# An antibody Fv against a Mesorhizobium DUF982 protein

An arginine on a helix of the target, a DUF982 domain-containing protein from Mesorhizobium, lay where the heavy and light chains of the starting Fv met. Every structure and binding effect described here was computed, not measured.

Target sequence: MDTSEMIAIGDTLMRIVTPDMSPKQLVKAAQKAHPKASKKDIARAAFFSIIANADQDIGKAKNLQAFAIAERSQRSD

Starting Fv: VH: QVQLVQSGAEVKKPGASVKVSCKAFGYTFLNYLIHWVRQAPGQGLEWVGWISPLLDKTNYAQKFQGRVTMTRDTSISTAYMELSRLRSDDTAVYYCARDDVVYSALDIWGQGTMVTVSS VL: DIQMTQSPSSVSASVGDRVTIACRASESTDNFVNWYQQRPGKAPQLLIYADSNLQSGVPSRFSGSGSGTDFTLTINSLQPEDFATYYCQQDSEGRFTFGGGTKLEIK

Predicted complex (target, then binder):
Amino acid sequence: MDTSEMIAIGDTLMRIVTPDMSPKQLVKAAQKAHPKASKKDIARAAFFSIIANADQDIGKAKNLQAFAIAERSQRSD
Amino acid sequence: QVQLVQSGAEVKKPGASVKVSCKAFGYTFLNYLIHWVRQAPGQGLEWVGWISPLLDKTNYAQKFQGRVTMTRDTSISTAYMELSRLRSDDTAVYYCARDDVVYSALDIWGQGTMVTVSS
Amino acid sequence: DIQMTQSPSSVSASVGDRVTIACRASESTDNFVNWYQQRPGKAPQLLIYADSNLQSGVPSRFSGSGSGTDFTLTINSLQPEDFATYYCQQDSEGRFTFGGGTKLEIK
């Protein structure tokens, strides 16, 4: 996955994430917009979005970090 | 330079508590988890738990549940591990380590803090 | 929790040898396996992350591979500075598990 694709996935995550979304809901929503993105790609993009946007929206940063932690710990399908 | 700097060695008696600090330098403290990992003399690595400074959320190894408390002070980029009701088999070097969040890799380690529990 | 079984527990080899260290997970999680090097008296250092990626500054003689339950760390052309203990590690369900370690001694 190249840098531009990672940024695009991160922008989608920042746009769609809400406090009520489960990790599975977030993955499915992100994959709908980015069909070729793996769970690994989405988790990586979430991490880089935290770095890029932490000082702008702490609530979104918290949700994305919680997502990244949960996703990395689950078994893959 | 990215680094984690830990507090100095501690000598404690059985039944006491110890609190070890881990100060982060050169990176955004809130963006990463901090793990605590211990190593008894001549032994392997044993995971104690982690804290998310951003979420103020912890996860402890079952063995330490009820005896360990992990906290942080975000204003000074410092994480803490407190272990209570110490016994001789808690004698170990205690490391803090930064978790990259994505790969579950501990990419930066503190220098270690020797905690000796003896009568 | 999963268990990570490392083998061998120790190995003695000569400079220039190829050494392979195995790590076996008690079940397949498809989660990443990471490897650490610990030199005597020092803190561990990340060596390989996400199964096969070299950490910055790690020489190319180190490589990682594996999937499912079976993972390996290989050192090609062993050097004197590679005398250390090596640990594998995995995260499963938010909990970290380390292998028991493999002590590499240089003849």

Numbering is sequential along each chain. Binder residues are marked heavy or light, and unmarked residues belong to the target. Initially the arginine, R72, formed salt bridges with heavy D99 and light D91. The heavy chain also covered a largely nonpolar surface including F47, I58 and I69, while the light chain met the polar stretch from S73 to S76.

## 1. Heavy V102D + light E93N

When the Fv was edited by heavy V102D + light E93N, it was predicted to bind less strongly. The variant could not be placed reliably on the target. Heavy V102 had rested against R44 and F47, and a carboxylate may suit that aromatic ring poorly. The starting design remained the parent sequence.

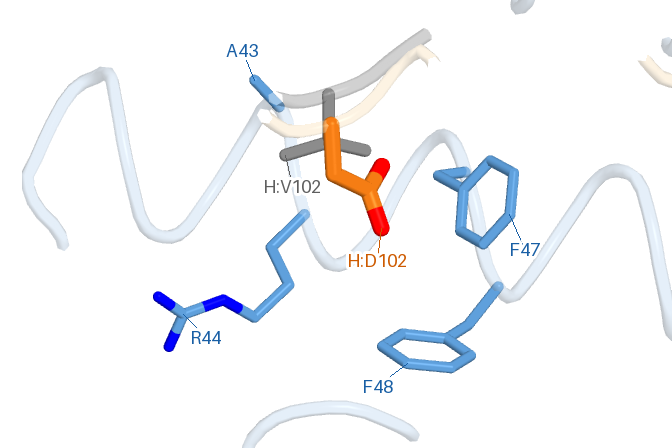
Heavy V102D overlaid on the parent pose near R44, F47 and F48, with the old side chain gray, the new one orange and target residues blue. Each close-up shows one of several predicted models, with close polar atoms joined by dashes; the description keeps to bonds found in a majority of the models.

## 2. Light N53T + light S92D

Predicted affinity following light N53T + light S92D increased relative to the parent sequence. In CDR-L3, light S92 had only grazed S73, whereas the aspartate formed a salt bridge with R75. Light position 53 had no steady contact in either form, so the charge pair was the likelier cause. Both mutations were carried forward.

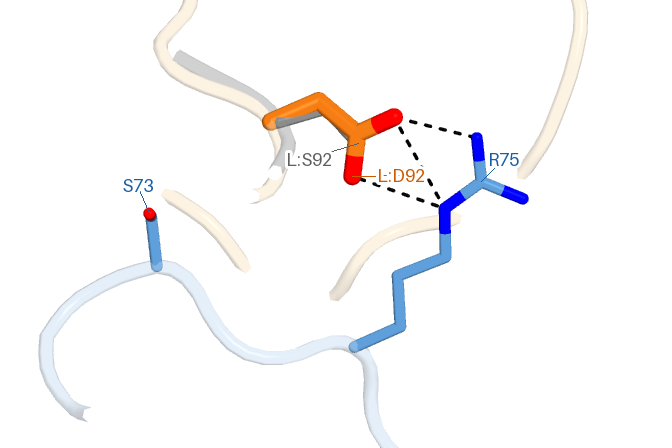
Light S92D near S73 and R75, with the earlier binder overlaid on the variant's pose.

## 3. Heavy L33F + heavy V101G + heavy S104A

Introducing heavy L33F + heavy V101G + heavy S104A gave a large improvement in modelled binding. In CDR-H1, heavy F33 kept the contact with I69 and added F47 and Q65. In CDR-H3, heavy G101 gave up packing against F47 and I51, and both it and heavy A104 lost hydrogen bonds to R72.

Elsewhere, heavy L30, K57 and D100 gained contacts with I58, I69 and I51, respectively. A slimmer CDR-H3 may have let the heavy chain settle closer, although no mutation was isolated. This variant became the parent sequence.

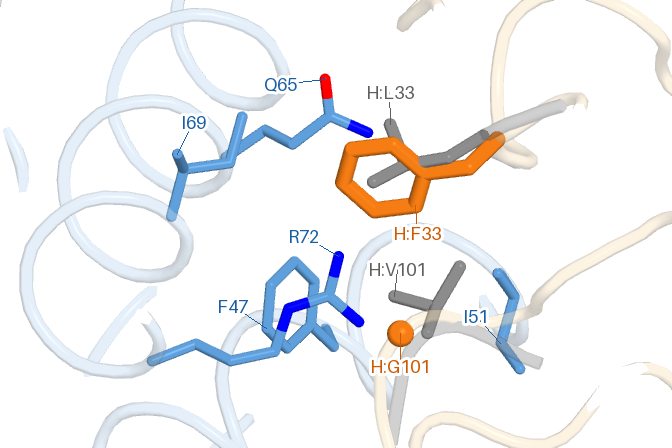
Heavy L33F + heavy V101G among F47, I51, Q65, I69 and R72.

## 4. Light T29N + light D91H

The light T29N + light D91H variant showed essentially unchanged predicted binding and was not retained. Light T29 had lain against R75, but the asparagine merely brushed S76, and the light D92 salt bridge to R75 disappeared. Light H91 leaned on R72 as the aspartate had. The contacts did not explain why the losses were tolerated.

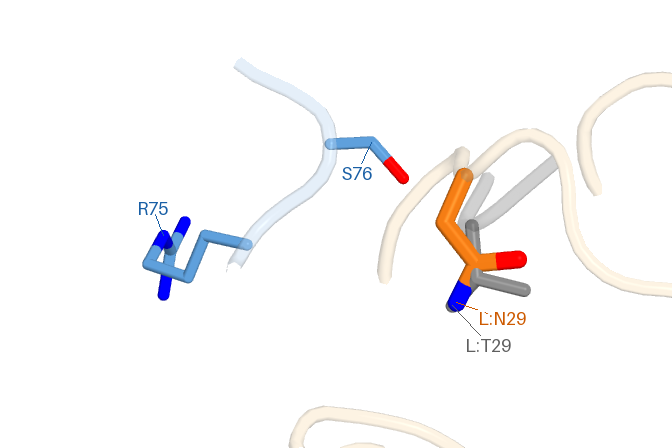
Light T29N beside R75 and S76.

## 5. Heavy D99Y + light N31V + light G94N

Edited by heavy D99Y + light N31V + light G94N, the Fv was predicted to bind far less strongly. Heavy Y99 replaced the R72 salt bridge with a hydrogen bond and touched F47, while light V31 lost a hydrogen bond to K40. Light N94 added hydrogen bonds to S73 and the I69 backbone, which apparently could not compensate.

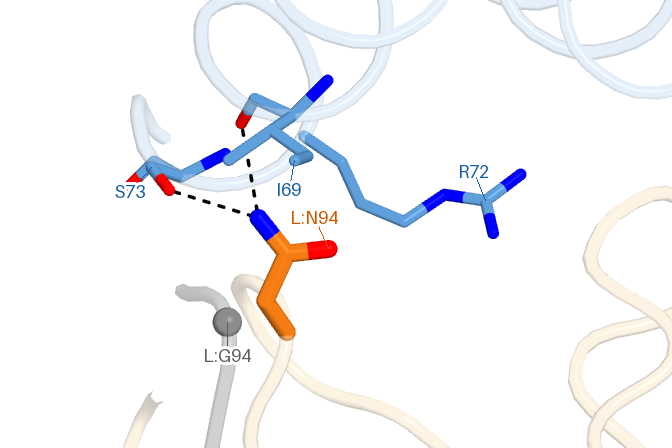
Light G94N beside I69, R72 and S73.

## 6. Heavy F33V + light G94E

Computed affinity following heavy F33V + light G94E was roughly maintained, and the parent sequence was kept. Heavy V33 held I69 but lost F47 and Q65. Light E94 reached I69 and A70 and made a backbone hydrogen bond to S73. Either these changes offset each other or the aromatic ring contributed little.

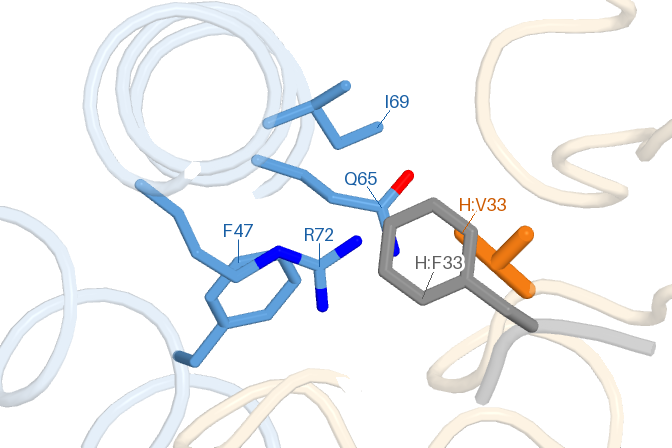
Heavy F33V near F47, Q65 and I69.

## 7. Heavy N31V + heavy V102Y + light S28Q

Introducing heavy N31V + heavy V102Y + light S28Q brought a decline in predicted binding. Heavy V31 extended its packing from I50 to I51 and A54, and light position 28 stayed peripheral. Heavy V102 had nestled among M6, F47 and F48, whereas tyrosine lay against R44, suggesting that it was too large for that hydrophobic patch.

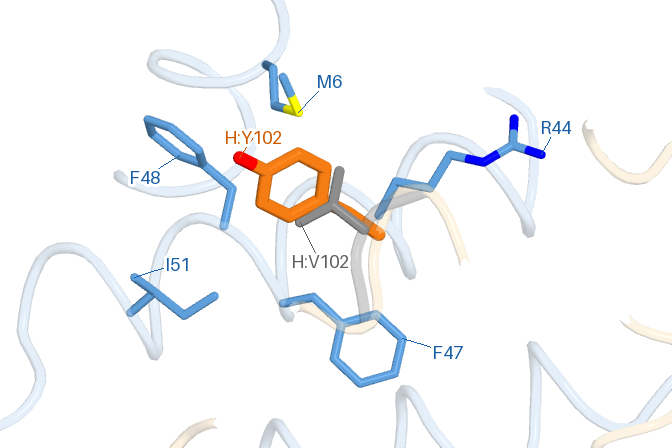
Heavy V102Y near M6, R44, F47 and F48.

## 8. Heavy V102I + heavy A104D

The heavy V102I + heavy A104D variant showed reduced binding in the model. Heavy I102 kept F47 and F48 but exchanged M6 for R44. Heavy D104 formed a salt bridge with R72, which alanine had scarcely reached. Burying another carboxylate at an arginine already paired with heavy D99 may have cost more than it returned.

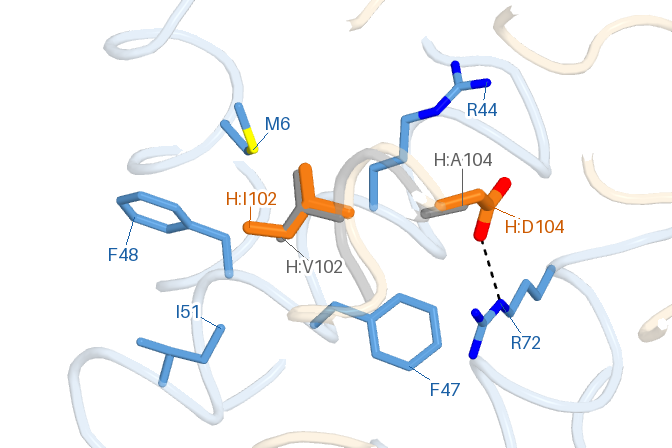
Heavy V102I + heavy A104D with M6, R44, F47, F48 and R72.

## 9. Heavy N31V + heavy V102D + light D30T

With heavy N31V + heavy V102D + light D30T, the Fv was expected to bind less strongly. Heavy V31 again added I51 and A54, and light T30 traded a hydrogen bond to S76 for bonds to K40 and the R75 backbone. Heavy D102 left M6, F47 and F48 for R44, a loss of hydrophobic packing that plausibly outweighed those gains.

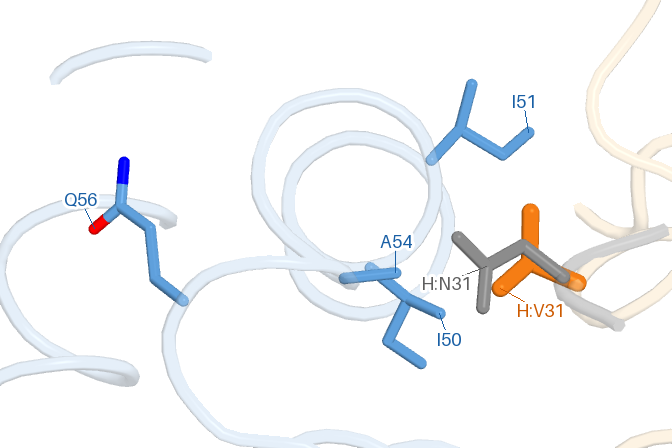
Heavy N31V beside I50, I51 and A54.

## 10. Heavy G101E + light G94S

Predicted affinity following heavy G101E + light G94S decreased sharply. Both glycines had made only glancing contact. Heavy E101 pressed against F47 and I51 and hydrogen-bonded to Q65, while light S94 met S73. Placing a charge against nonpolar side chains, away from water, was a plausible penalty.

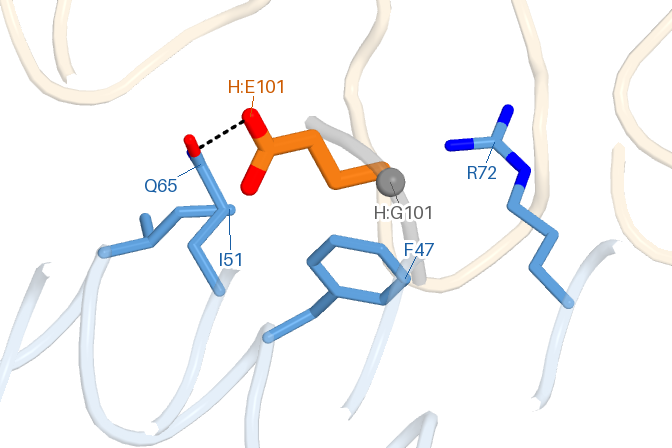
Heavy G101E among F47, I51, Q65 and R72.

## 11. Heavy F33W + light F32W

Introducing heavy F33W + light F32W produced a large decline in computed binding. Heavy W33 kept F47 and I69, added R72 and hydrogen-bonded to Q65, and light W32 stayed on R44. Heavy L30, K57 and D100 lost their isoleucine contacts, but similar losses accompanied milder outcomes, so the size of the drop was unexplained.

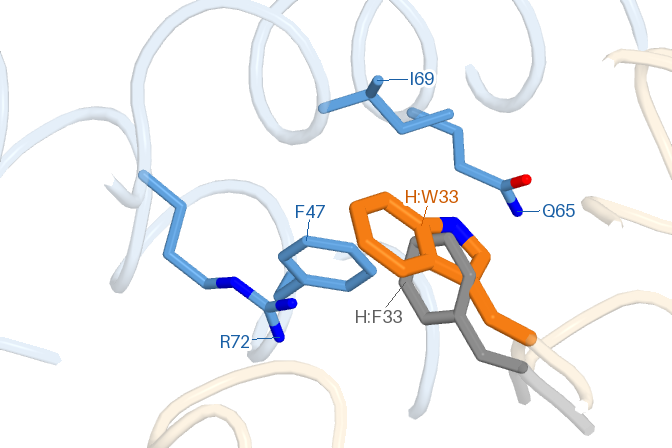
Heavy F33W among F47, Q65, I69 and R72.

## 12. Heavy L55H + heavy A104S

The heavy L55H + heavy A104S variant showed greatly reduced predicted binding. In CDR-H2, heavy L55 had lain across K62, Q65 and A66. Histidine hydrogen-bonded to the K62 and A66 backbone, but its polar ring may have covered this helix face less well. Heavy position 104 remained marginal to R72.

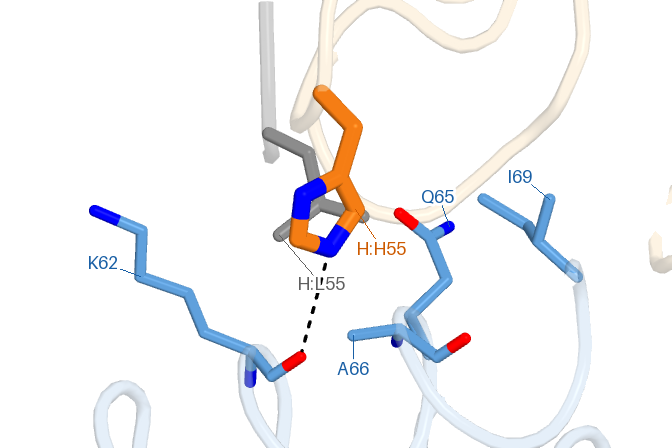
Heavy L55H beside K62, Q65 and A66.

## 13. Heavy L54Y + heavy D99W + light G94N

Once edited by heavy L54Y + heavy D99W + light G94N, the Fv was predicted to bind much more weakly, and no dependable complex emerged. Heavy L54 had fitted among I58, A61, K62 and Q65, where tyrosine may have been too bulky. Tryptophan could not reproduce the heavy D99 salt bridge to R72.

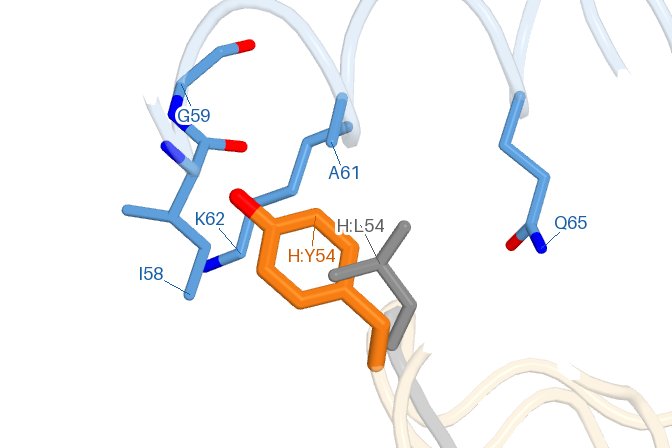
Heavy L54Y overlaid on the parent pose near I58, A61, K62 and Q65.

## 14. Heavy V102Y + light S28M + light F32R

Modelled affinity following heavy V102Y + light S28M + light F32R fell steeply, leaving the binding geometry uncertain. Light F32 had rested on R44, which an arginine would probably repel. Tyrosine again replaced the compact heavy V102 at M6, F47 and F48.

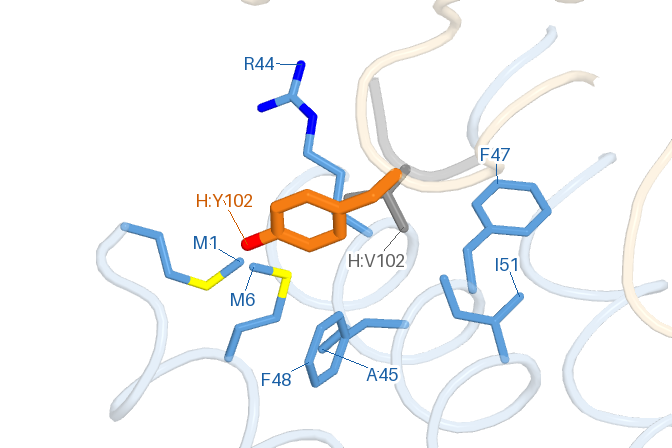
Heavy V102Y overlaid on the parent pose near M6, R44, F47 and F48.

## 15. Heavy F33H + heavy L54F + light F32Y

Introducing heavy F33H + heavy L54F + light F32Y led to a large decline in predicted binding. New contacts could not be assigned with confidence. Added polarity near F47 and I69, or added bulk near A61 or R44, could each have contributed.

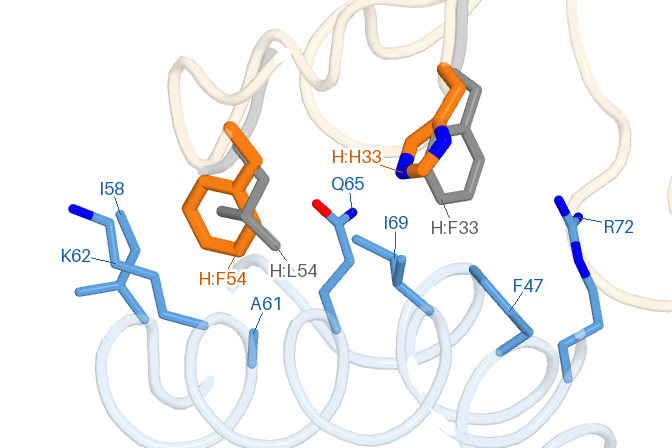
Heavy L54F + heavy F33H with F47, I58, A61, Q65 and I69.

## 16. Heavy D99Y + light E93R

The heavy D99Y + light E93R variant showed much weaker computed binding and no well-defined placement. In the parent sequence, heavy D99 paired with R72 and light E93 with R75. Removing one charge and reversing the other probably spoiled the match to this basic surface.

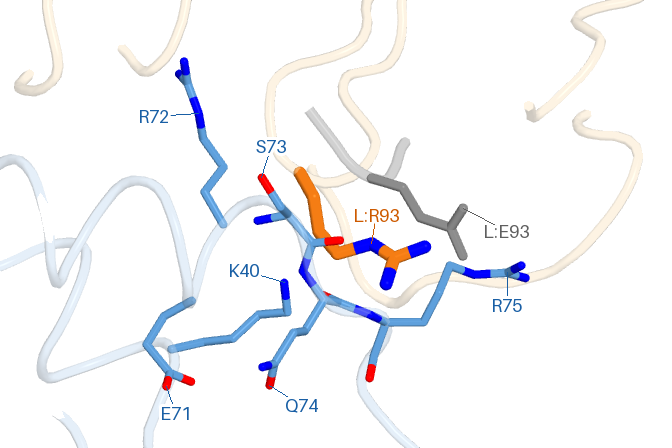
Light E93R overlaid on the parent pose near R72, S73 and R75.

## 17. Heavy S52R + heavy D99N

Given heavy S52R + heavy D99N, the Fv was expected to bind far less strongly, and its orientation was unresolved. Heavy S52 had hydrogen-bonded to Q65, in a space perhaps too tight for arginine. Heavy N99 kept the shape of aspartate but lacked the charge that had paired with R72.

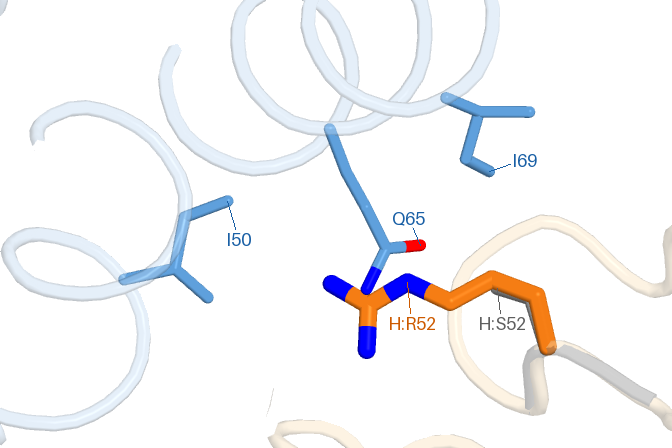
Heavy S52R overlaid on the parent pose near I50, Q65 and I69.

## 18. Heavy F33L + light D91H

Predicted affinity following heavy F33L + light D91H increased over the parent sequence, still variant 3, and both mutations were kept. The restored heavy L33 held I69 but released F47 and Q65. Light H91 lay against R72 like its predecessor, and light G94 gained a backbone-to-backbone hydrogen bond with R72. That bond may have helped, but light D91H had brought no gain alongside light T29N, so neither mutation could be credited alone.

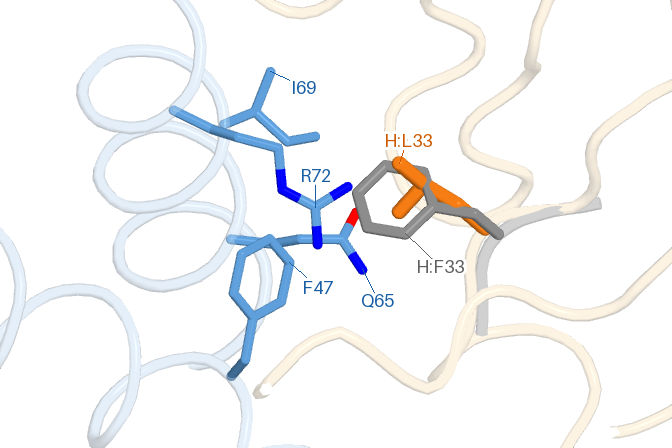
Heavy F33L near F47, Q65, I69 and R72.

## Final design and target preferences

Variant 18 was the best overall, with far better predicted binding than the start and a confidently modelled interface. Its net mutations were heavy V101G + heavy S104A + light N53T + light D91H + light S92D.

Final Fv: VH: QVQLVQSGAEVKKPGASVKVSCKAFGYTFLNYLIHWVRQAPGQGLEWVGWISPLLDKTNYAQKFQGRVTMTRDTSISTAYMELSRLRSDDTAVYYCARDDGVYAALDIWGQGTMVTVSS VL: DIQMTQSPSSVSASVGDRVTIACRASESTDNFVNWYQQRPGKAPQLLIYADSTLQSGVPSRFSGSGSGTDFTLTINSLQPEDFATYYCQQHDEGRFTFGGGTKLEIK

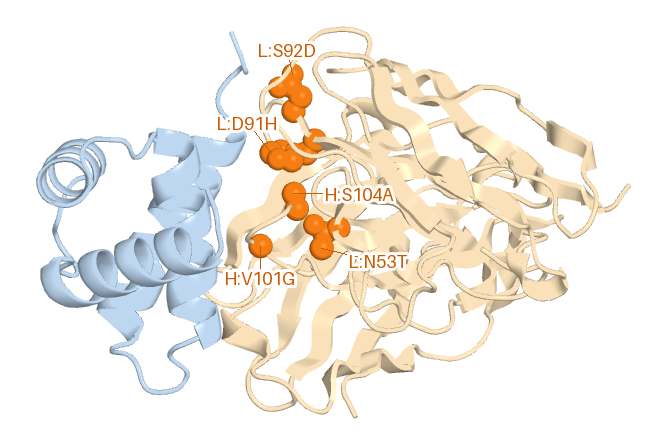
The final complex, with the target pale blue, the binder pale orange and side chains that differ from the start as orange spheres.

The predictions favored acidic partners for the target's arginines: heavy D99 for R72, and light E27 and E93 for R75, with light D92 hydrogen-bonded to S76 nearby. Every variant lacking heavy D99 fared far worse, although mutations were never tested singly. On the nonpolar surface they favored aliphatic side chains, with heavy V102 against M6, F47 and F48, and heavy L33, L54 and L55 along the helix from I58 to I69. Small residues suited heavy positions 52, 101 and 104, and light F32 suited R44.

The predictions argued against charge at heavy 101 or 102, further acid at R72 through heavy 104, rings at heavy 54, 55 or 102, and arginine facing R44 or R75. Extra contacts alone were a poor guide to predicted affinity.